The chemical problem on ferrous iron transport protein A, from a Methanophagales archaeon, is how to cover a patch of largely nonpolar β-strands bordered by loops with polar and charged side chains. The binder is a nanobody (VHH), numbered sequentially rather than by an antibody scheme. Every structure and binding effect here, however plausible, is a computed prediction and not a measurement.

Target: MGGLVIEEVRSRSIKMVEKRVGDTNTDRGPVPLTMLLPGERAKIVALGAGSGRQRHFRTMGLKEGKIVVIIATQPARGPLVIDVEGTLIAIGRGMARQILIQKI

Starting binder: QVQLQESGGGLVQAGGSLRLSCAVSGSVSSIDLMGWYRQAPGKQREFVASISRGGSANYRDSVKGRFTISRDNAKNTVYLQMNSLKPEDTAVYYCNAVELSGGGSVIKGNYWGQGTQVTVSS

Backbone model:
Amino acid sequence: MGGLVIEEVRSRSIKMVEKRVGDTNTDRGPVPLTMLLPGERAKIVALGAGSGRQRHFRTMGLKEGKIVVIIATQPARGPLVIDVEGTLIAIGRGMARQILIQKI
Amino acid sequence: QVQLQESGGGLVQAGGSLRLSCAVSGSVSSIDLMGWYRQAPGKQREFVASISRGGSANYRDSVKGRFTISRDNAKNTVYLQMNSLKPEDTAVYYCNAVELSGGGSVIKGNYWGQGTQVTVSS
């Protein structure tokens, strides 16, 4: 898998780093949820910047430490359907990019 | 109103095959996403496979190449062909059907079956 995401966010330390990765390497740095391939499992490690956004995500059922799986993607880069430990959530890609995960 | 009926579970030896079926009936306008999940005793329910109306399928990594999901839109039925079964596939398998709206950003309906037991002996 070769996801290319390069992003430096000046106001928060939410950073996405380009990595050359193999399927078995669990040392890959955190990446946005939108980089996870369908069927892959990942742990949520960060929920965007700012307490308001974090509360909103937690209200949806998203929480650091929970395991997430991409269930489906919509055409034309549309919303994702994800499973968060038994809870199905539909989420737009803009919001999904703010969620950092660690592939496991 | 919306009912999911699973069938096809049972006991099989390792290396064997099973085919699960799930029919969706009732008052539905459109089922956008159908899928299979499983839950082993003492474990959380986990995603196994999904399939969109257009036939796009996704699989949990551990079942890729062994399981095949398919659907018959005219019958509102989803299938899971399970080959090369292993003892770790032992679980209750649940059928899921999802209605989406808002261009896919809203879950309008989320329906689950009662589950069917799959037991794989070594």

In the starting model, binder L33, Y37, F47, L100 and I107 lie against the target's strands, while binder S50 and N58 hydrogen-bond to the backbone of target I71. Mutations always refer to the binder. Each design is built on and compared with the baseline, the best design so far.

In terms of predicted binding, L100H makes the binder far inferior to the baseline. L100, in CDR3, rests on target V81, and with histidine there the complex cannot be modelled reliably. A polar, flat ring is probably a poor substitute for leucine against a valine.

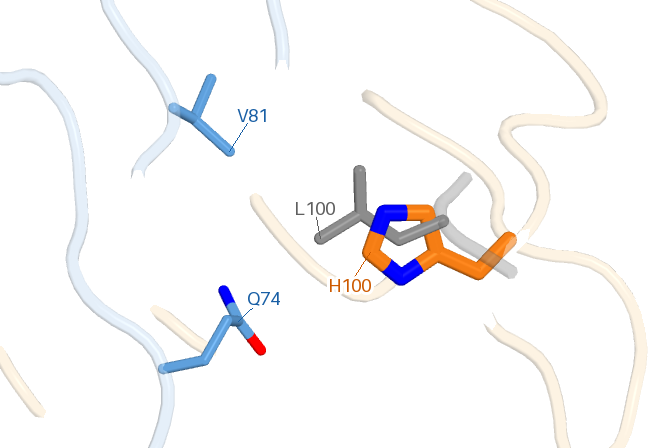
L100H laid onto the earlier pose near target Q74 and V81, with the old side chain gray, the new one orange and target residues blue. Only one of the repeated predictions is pictured each time, with dashes for its possible hydrogen bonds; the description keeps to bonds found in a majority of the models.

The L100I variant looks like a worse binder than the baseline in the prediction, and its placement is also uncertain. Isoleucine is as nonpolar as leucine but branches closer to the backbone, which suggests that the contact with target V81 depends on shape too.

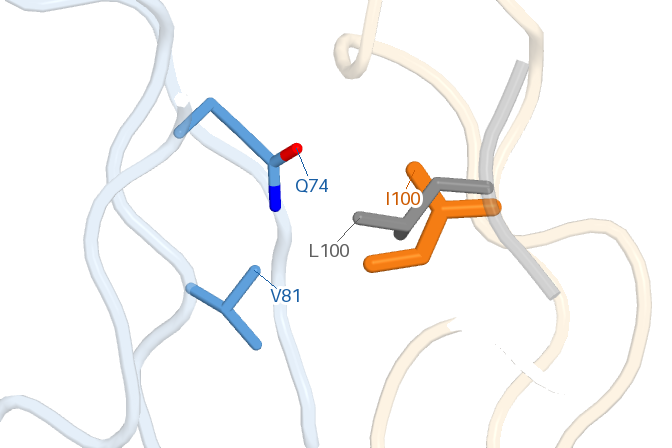
L100I with target Q74 and V81.

The computed binding call for G104T is a large loss. G104, in CDR3, only grazes target Q74, P79 and A90, and the variant finds no dependable docking position. The loop may need a backbone shape that glycine allows, or may lack room for a side chain.

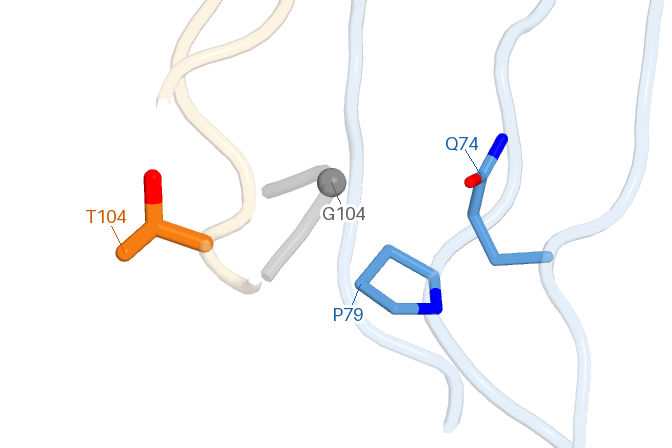
G104T laid onto the earlier pose, with target Q74 and P79.

If N110F goes ahead, the baseline is expected to remain much the better binder. N110, in CDR3, just brushes target L88. Phenylalanine might seem a natural partner for leucine, but no trustworthy complex emerges, and the faint original contact does not explain why.

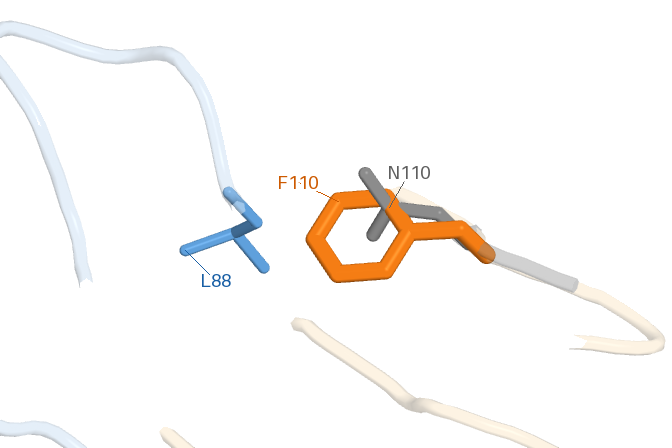
N110F laid onto the earlier pose, with target L88.

Following S50P+Y59I+I107V, the target is predicted to be bound far worse than by the baseline, with no clear binding geometry. In CDR2, proline removes the hydroxyl with which S50 can bond to the backbone of target I71, while Y59 has only marginal contact with target P38 and G39. In CDR3, valine shortens the side chain covering target L88, I89 and A90. The blame cannot be assigned to one mutation.

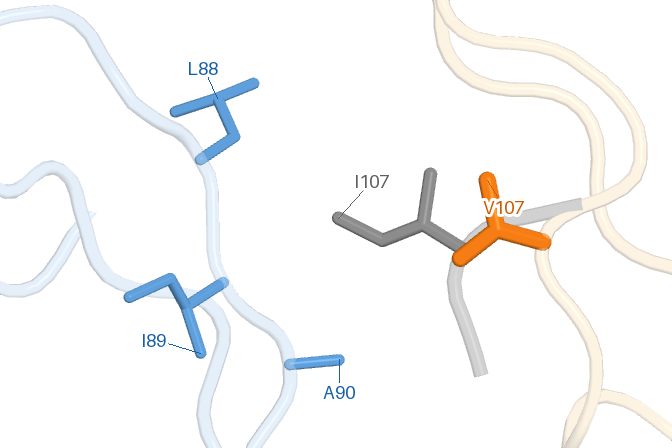
I107V laid onto the earlier pose, with target L88, I89 and A90.

For A57T+V98I+S105N, the computed outcome is a binder likely tighter than the baseline. Position 57, in CDR2, has no lasting target contact as either residue. In CDR3, N105 keeps the contact that serine makes with target P79, and the larger I98 settles against target L88, which valine hardly reaches. Binder Y37 also gains contact with that leucine. Better burial of target L88 is a plausible cause, although no mutation is tested alone. All three enter the baseline.

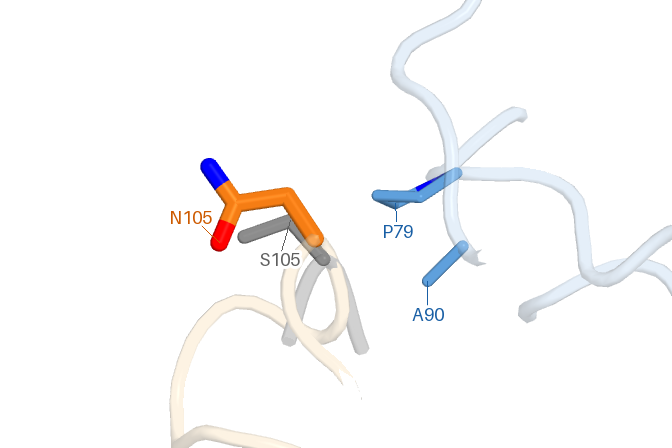
S105N with target P79 and A90.

L33Y presumably makes the binder far inferior to this new baseline, as the model no longer places it with any certainty. L33, in CDR1, sits against target A72 and V81. These small nonpolar residues may leave too little space for a long ring ending in a hydroxyl.

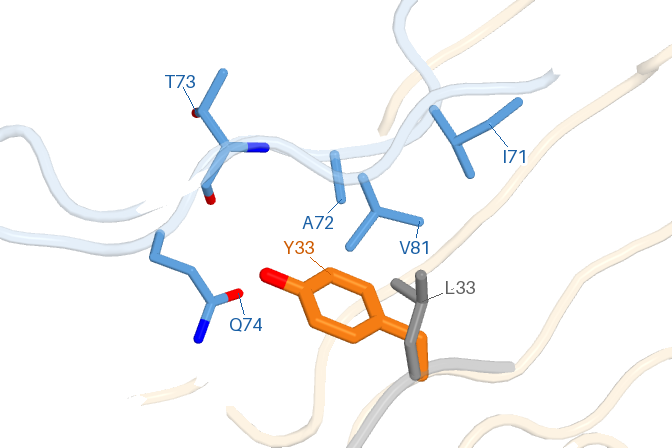
L33Y laid onto the earlier pose, with target I71, A72, T73, Q74 and V81.

The N96L variant is modelled as a better binder than the baseline. At the base of CDR3, asparagine scarcely meets target L88, whereas leucine lies firmly against it, so matching nonpolar surfaces probably helps. The surroundings shift as well. Framework Y37 leaves target L88 to contact and hydrogen-bond with target D83, and framework F47 gains contact with target G39. Binder Q44 loses target E85, and binder N58 loses its backbone hydrogen bond to target I71. N96L is carried forward.

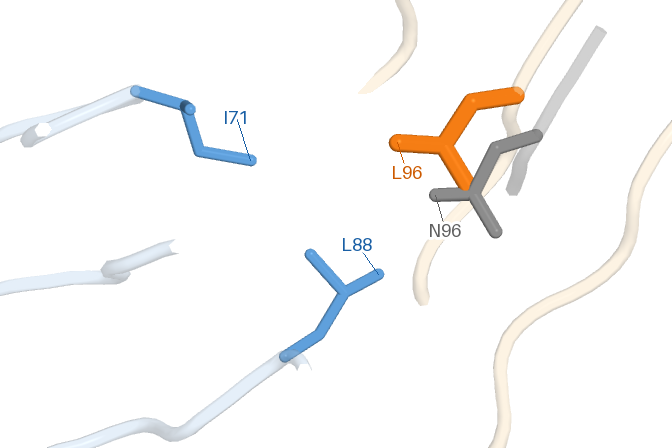
N96L with target I71 and L88.

The predicted binding call for S56R is essentially no change. S56, in CDR2, makes no persistent contact, and arginine only skims target T73, Q74 and P75. The added charge apparently finds no useful partner at this edge, and serine stays.

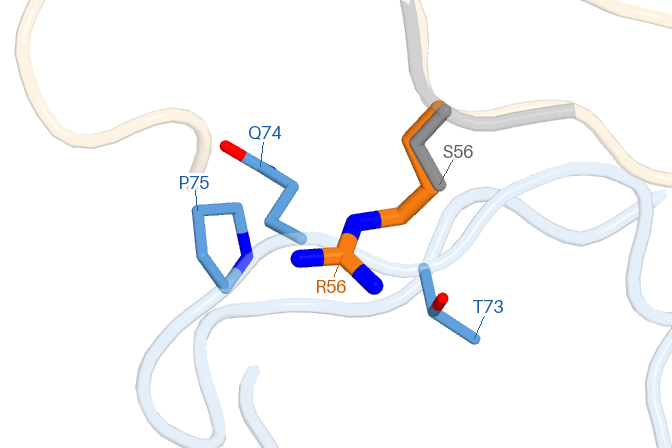
S56R with target T73, Q74 and P75.

With Y59F, the baseline is expected to be roughly matched as a binder. Either ring in this CDR2 position makes only glancing contact with target P38 and G39, so the hydroxyl seems to contribute little. The baseline keeps tyrosine.

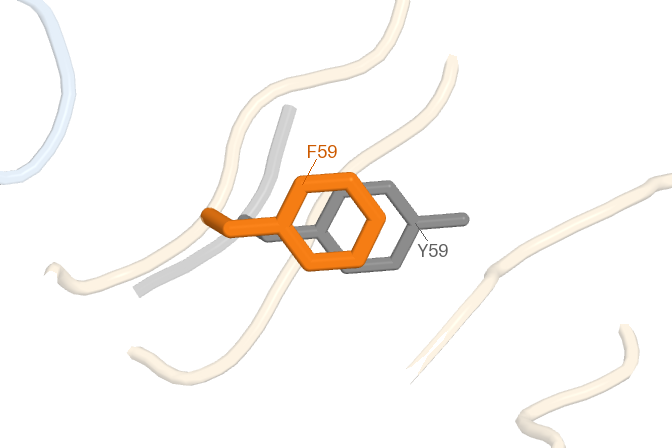
Y59F, with no target residue close enough to be drawn.

Following L33A+S50R+L96E, the target is predicted to be bound far worse than by the baseline, and the docking is unresolved. Alanine withdraws most of the side chain covering target A72 and V81. Arginine puts bulk and charge where serine bonds to the backbone of target I71, and glutamate brings a carboxylate to nonpolar target L88. Any of these could be damaging, and their effects are not separable.

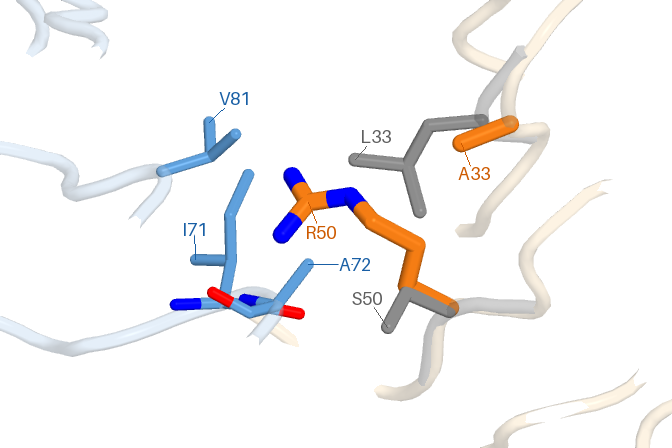
S50R and L33A laid onto the earlier pose, with target I71, A72 and V81.

For N58Y+L96M+I107L, the computed outcome is a binder likely looser than the baseline. In CDR2, Y58 keeps target P38, adds target I71 and A72, and hydrogen-bonds to target T73, including its backbone. However, M96 gives up target L88 and only grazes target I71, while L107 holds target L88 but loses I89 and A90. Binder R60 also comes near the like-charged target R41. The lost strand packing may outweigh the additions, but tyrosine's own effect is unknown.

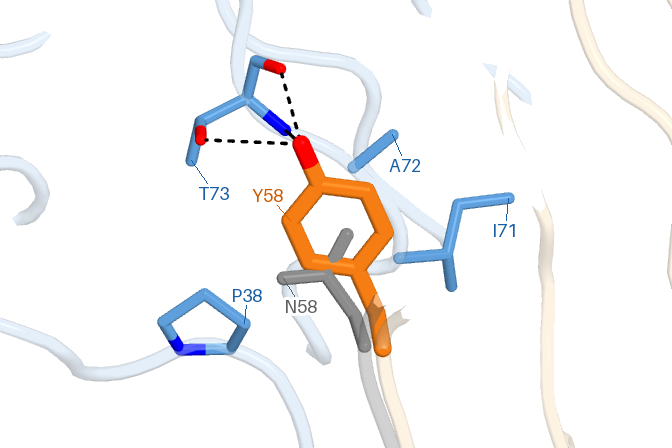
N58Y with target P38, I71, A72 and T73.

Retried on the baseline that now includes N96L, L33Y again makes the binder far inferior in the prediction. This time the contacts can be read: tyrosine keeps target A72 and bonds to the backbone of target T73, but loses target V81. Binder N105 also comes off target P79. The hydrogen bond apparently cannot repay the disrupted packing.

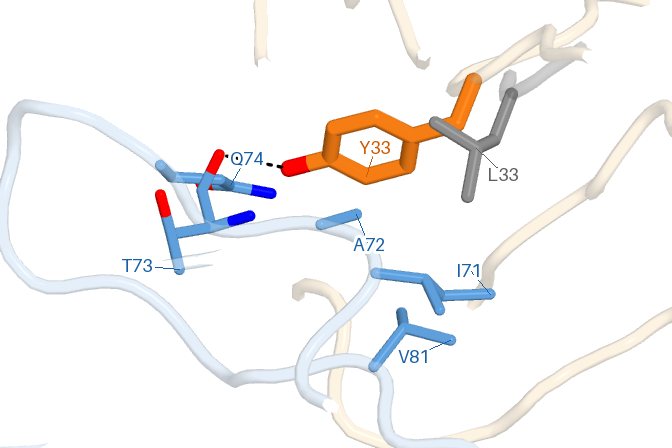
L33Y with target I71, A72, T73, Q74 and V81.

On the same baseline, the L100I variant once more looks like a worse binder in the model. Isoleucine keeps only a faint touch on target V81, and binder N105 loses target P79. This supports the inference that leucine's shape reaches the valine and helps seat the CDR3 loop.

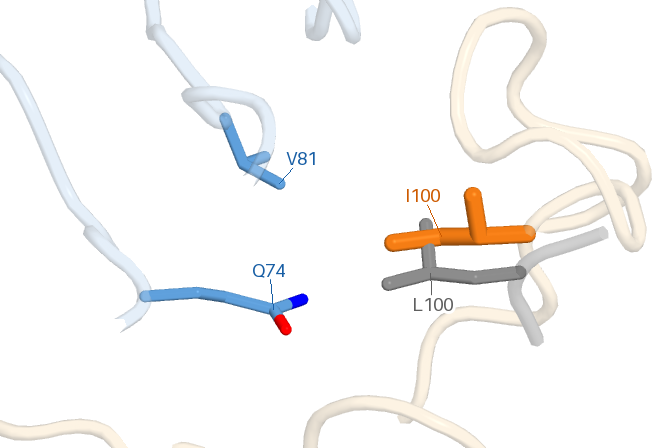
L100I with target Q74 and V81.

The computed binding call for N58R is a large loss. Arginine keeps asparagine's contact with target P38 and adds a hydrogen bond to target T73, while binder F47 loses target V69. These changes do not fully account for so large a drop, though a long, charged side chain may be costly beside this mostly nonpolar surface.

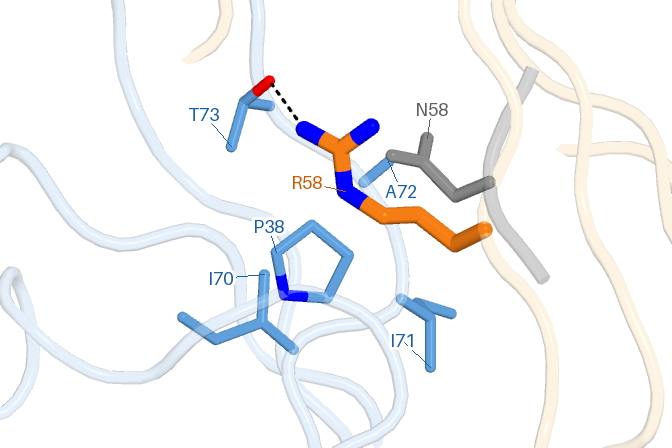
N58R with target P38, I70, I71, A72 and T73.

If N58V goes ahead, the baseline is expected to be outperformed. Valine keeps target P38 and adds contact with target I71, although binder F47 loses target G39 and V69. Asparagine no longer has its backbone hydrogen bond in the baseline, so replacing its amide with a compact nonpolar group plausibly sacrifices little. N58V joins the baseline.

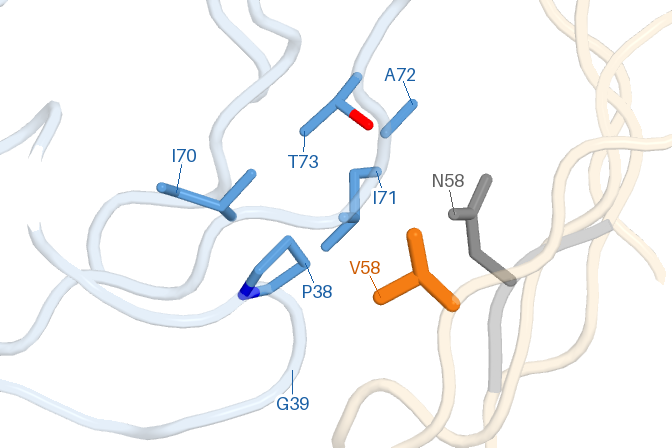
N58V with target P38, G39, I70, I71, A72 and T73.

Following V58P, the target is predicted to be bound about as well as by the baseline. Proline stays against target P38 but loses target I71. Small size and nonpolar character may therefore matter more than that particular contact. Valine is retained.

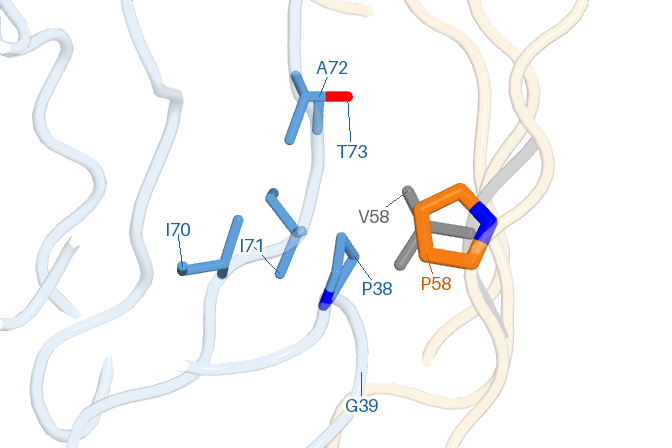
V58P with target P38, G39, I70, I71, A72 and T73.

The best design overall carries A57T+N58V+N96L+V98I+S105N. It is predicted to bind far better than the starting nanobody, and its interface is modelled with confidence.

Final binder: QVQLQESGGGLVQAGGSLRLSCAVSGSVSSIDLMGWYRQAPGKQREFVASISRGGSTVYRDSVKGRFTISRDNAKNTVYLQMNSLKPEDTAVYYCLAIELSGGGNVIKGNYWGQGTQVTVSS

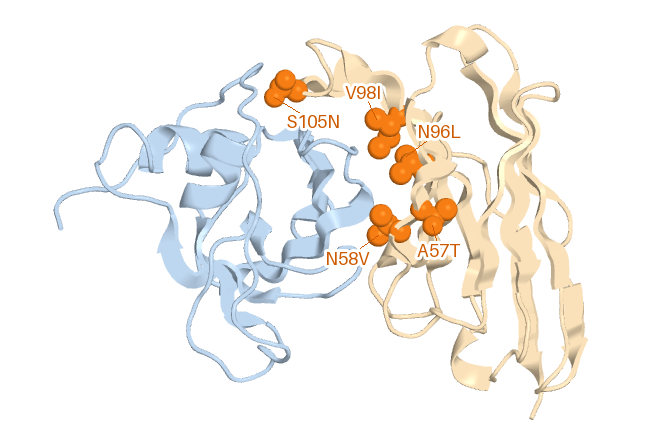
The whole final complex, with the target pale blue, the binder pale orange and the side chains that differ from the start as orange spheres.

The predictions favor a binder that covers this target's strands with closely fitting aliphatic side chains. That means leucine at binder 33 for target A72 and V81, leucine at 100 for target V81, and leucine at 96 for target L88. Binder 58 suits a compact nonpolar residue, valine or proline, against target P38. The best model also keeps I107 across target L88, I89 and A90, F47 on target I71 and N105 on target P79, though none is varied alone. Its hydrogen bonds run from binder S50 to the backbone of target I71 and from binder Y37 to target D83.

The predictions disfavor tyrosine at binder 33, histidine or isoleucine at 100, arginine at 58, threonine in place of G104 and phenylalanine at 110. New hydrogen bonds to target T73 appear only in designs predicted to bind worse, so they do not seem worth pursuing at the expense of packing. Binder 56 and 59 tolerate arginine and phenylalanine respectively, without gain. Binder R60 and D61 remain near like charges on target R41 and E40, and whether relieving those pairings would help is untested.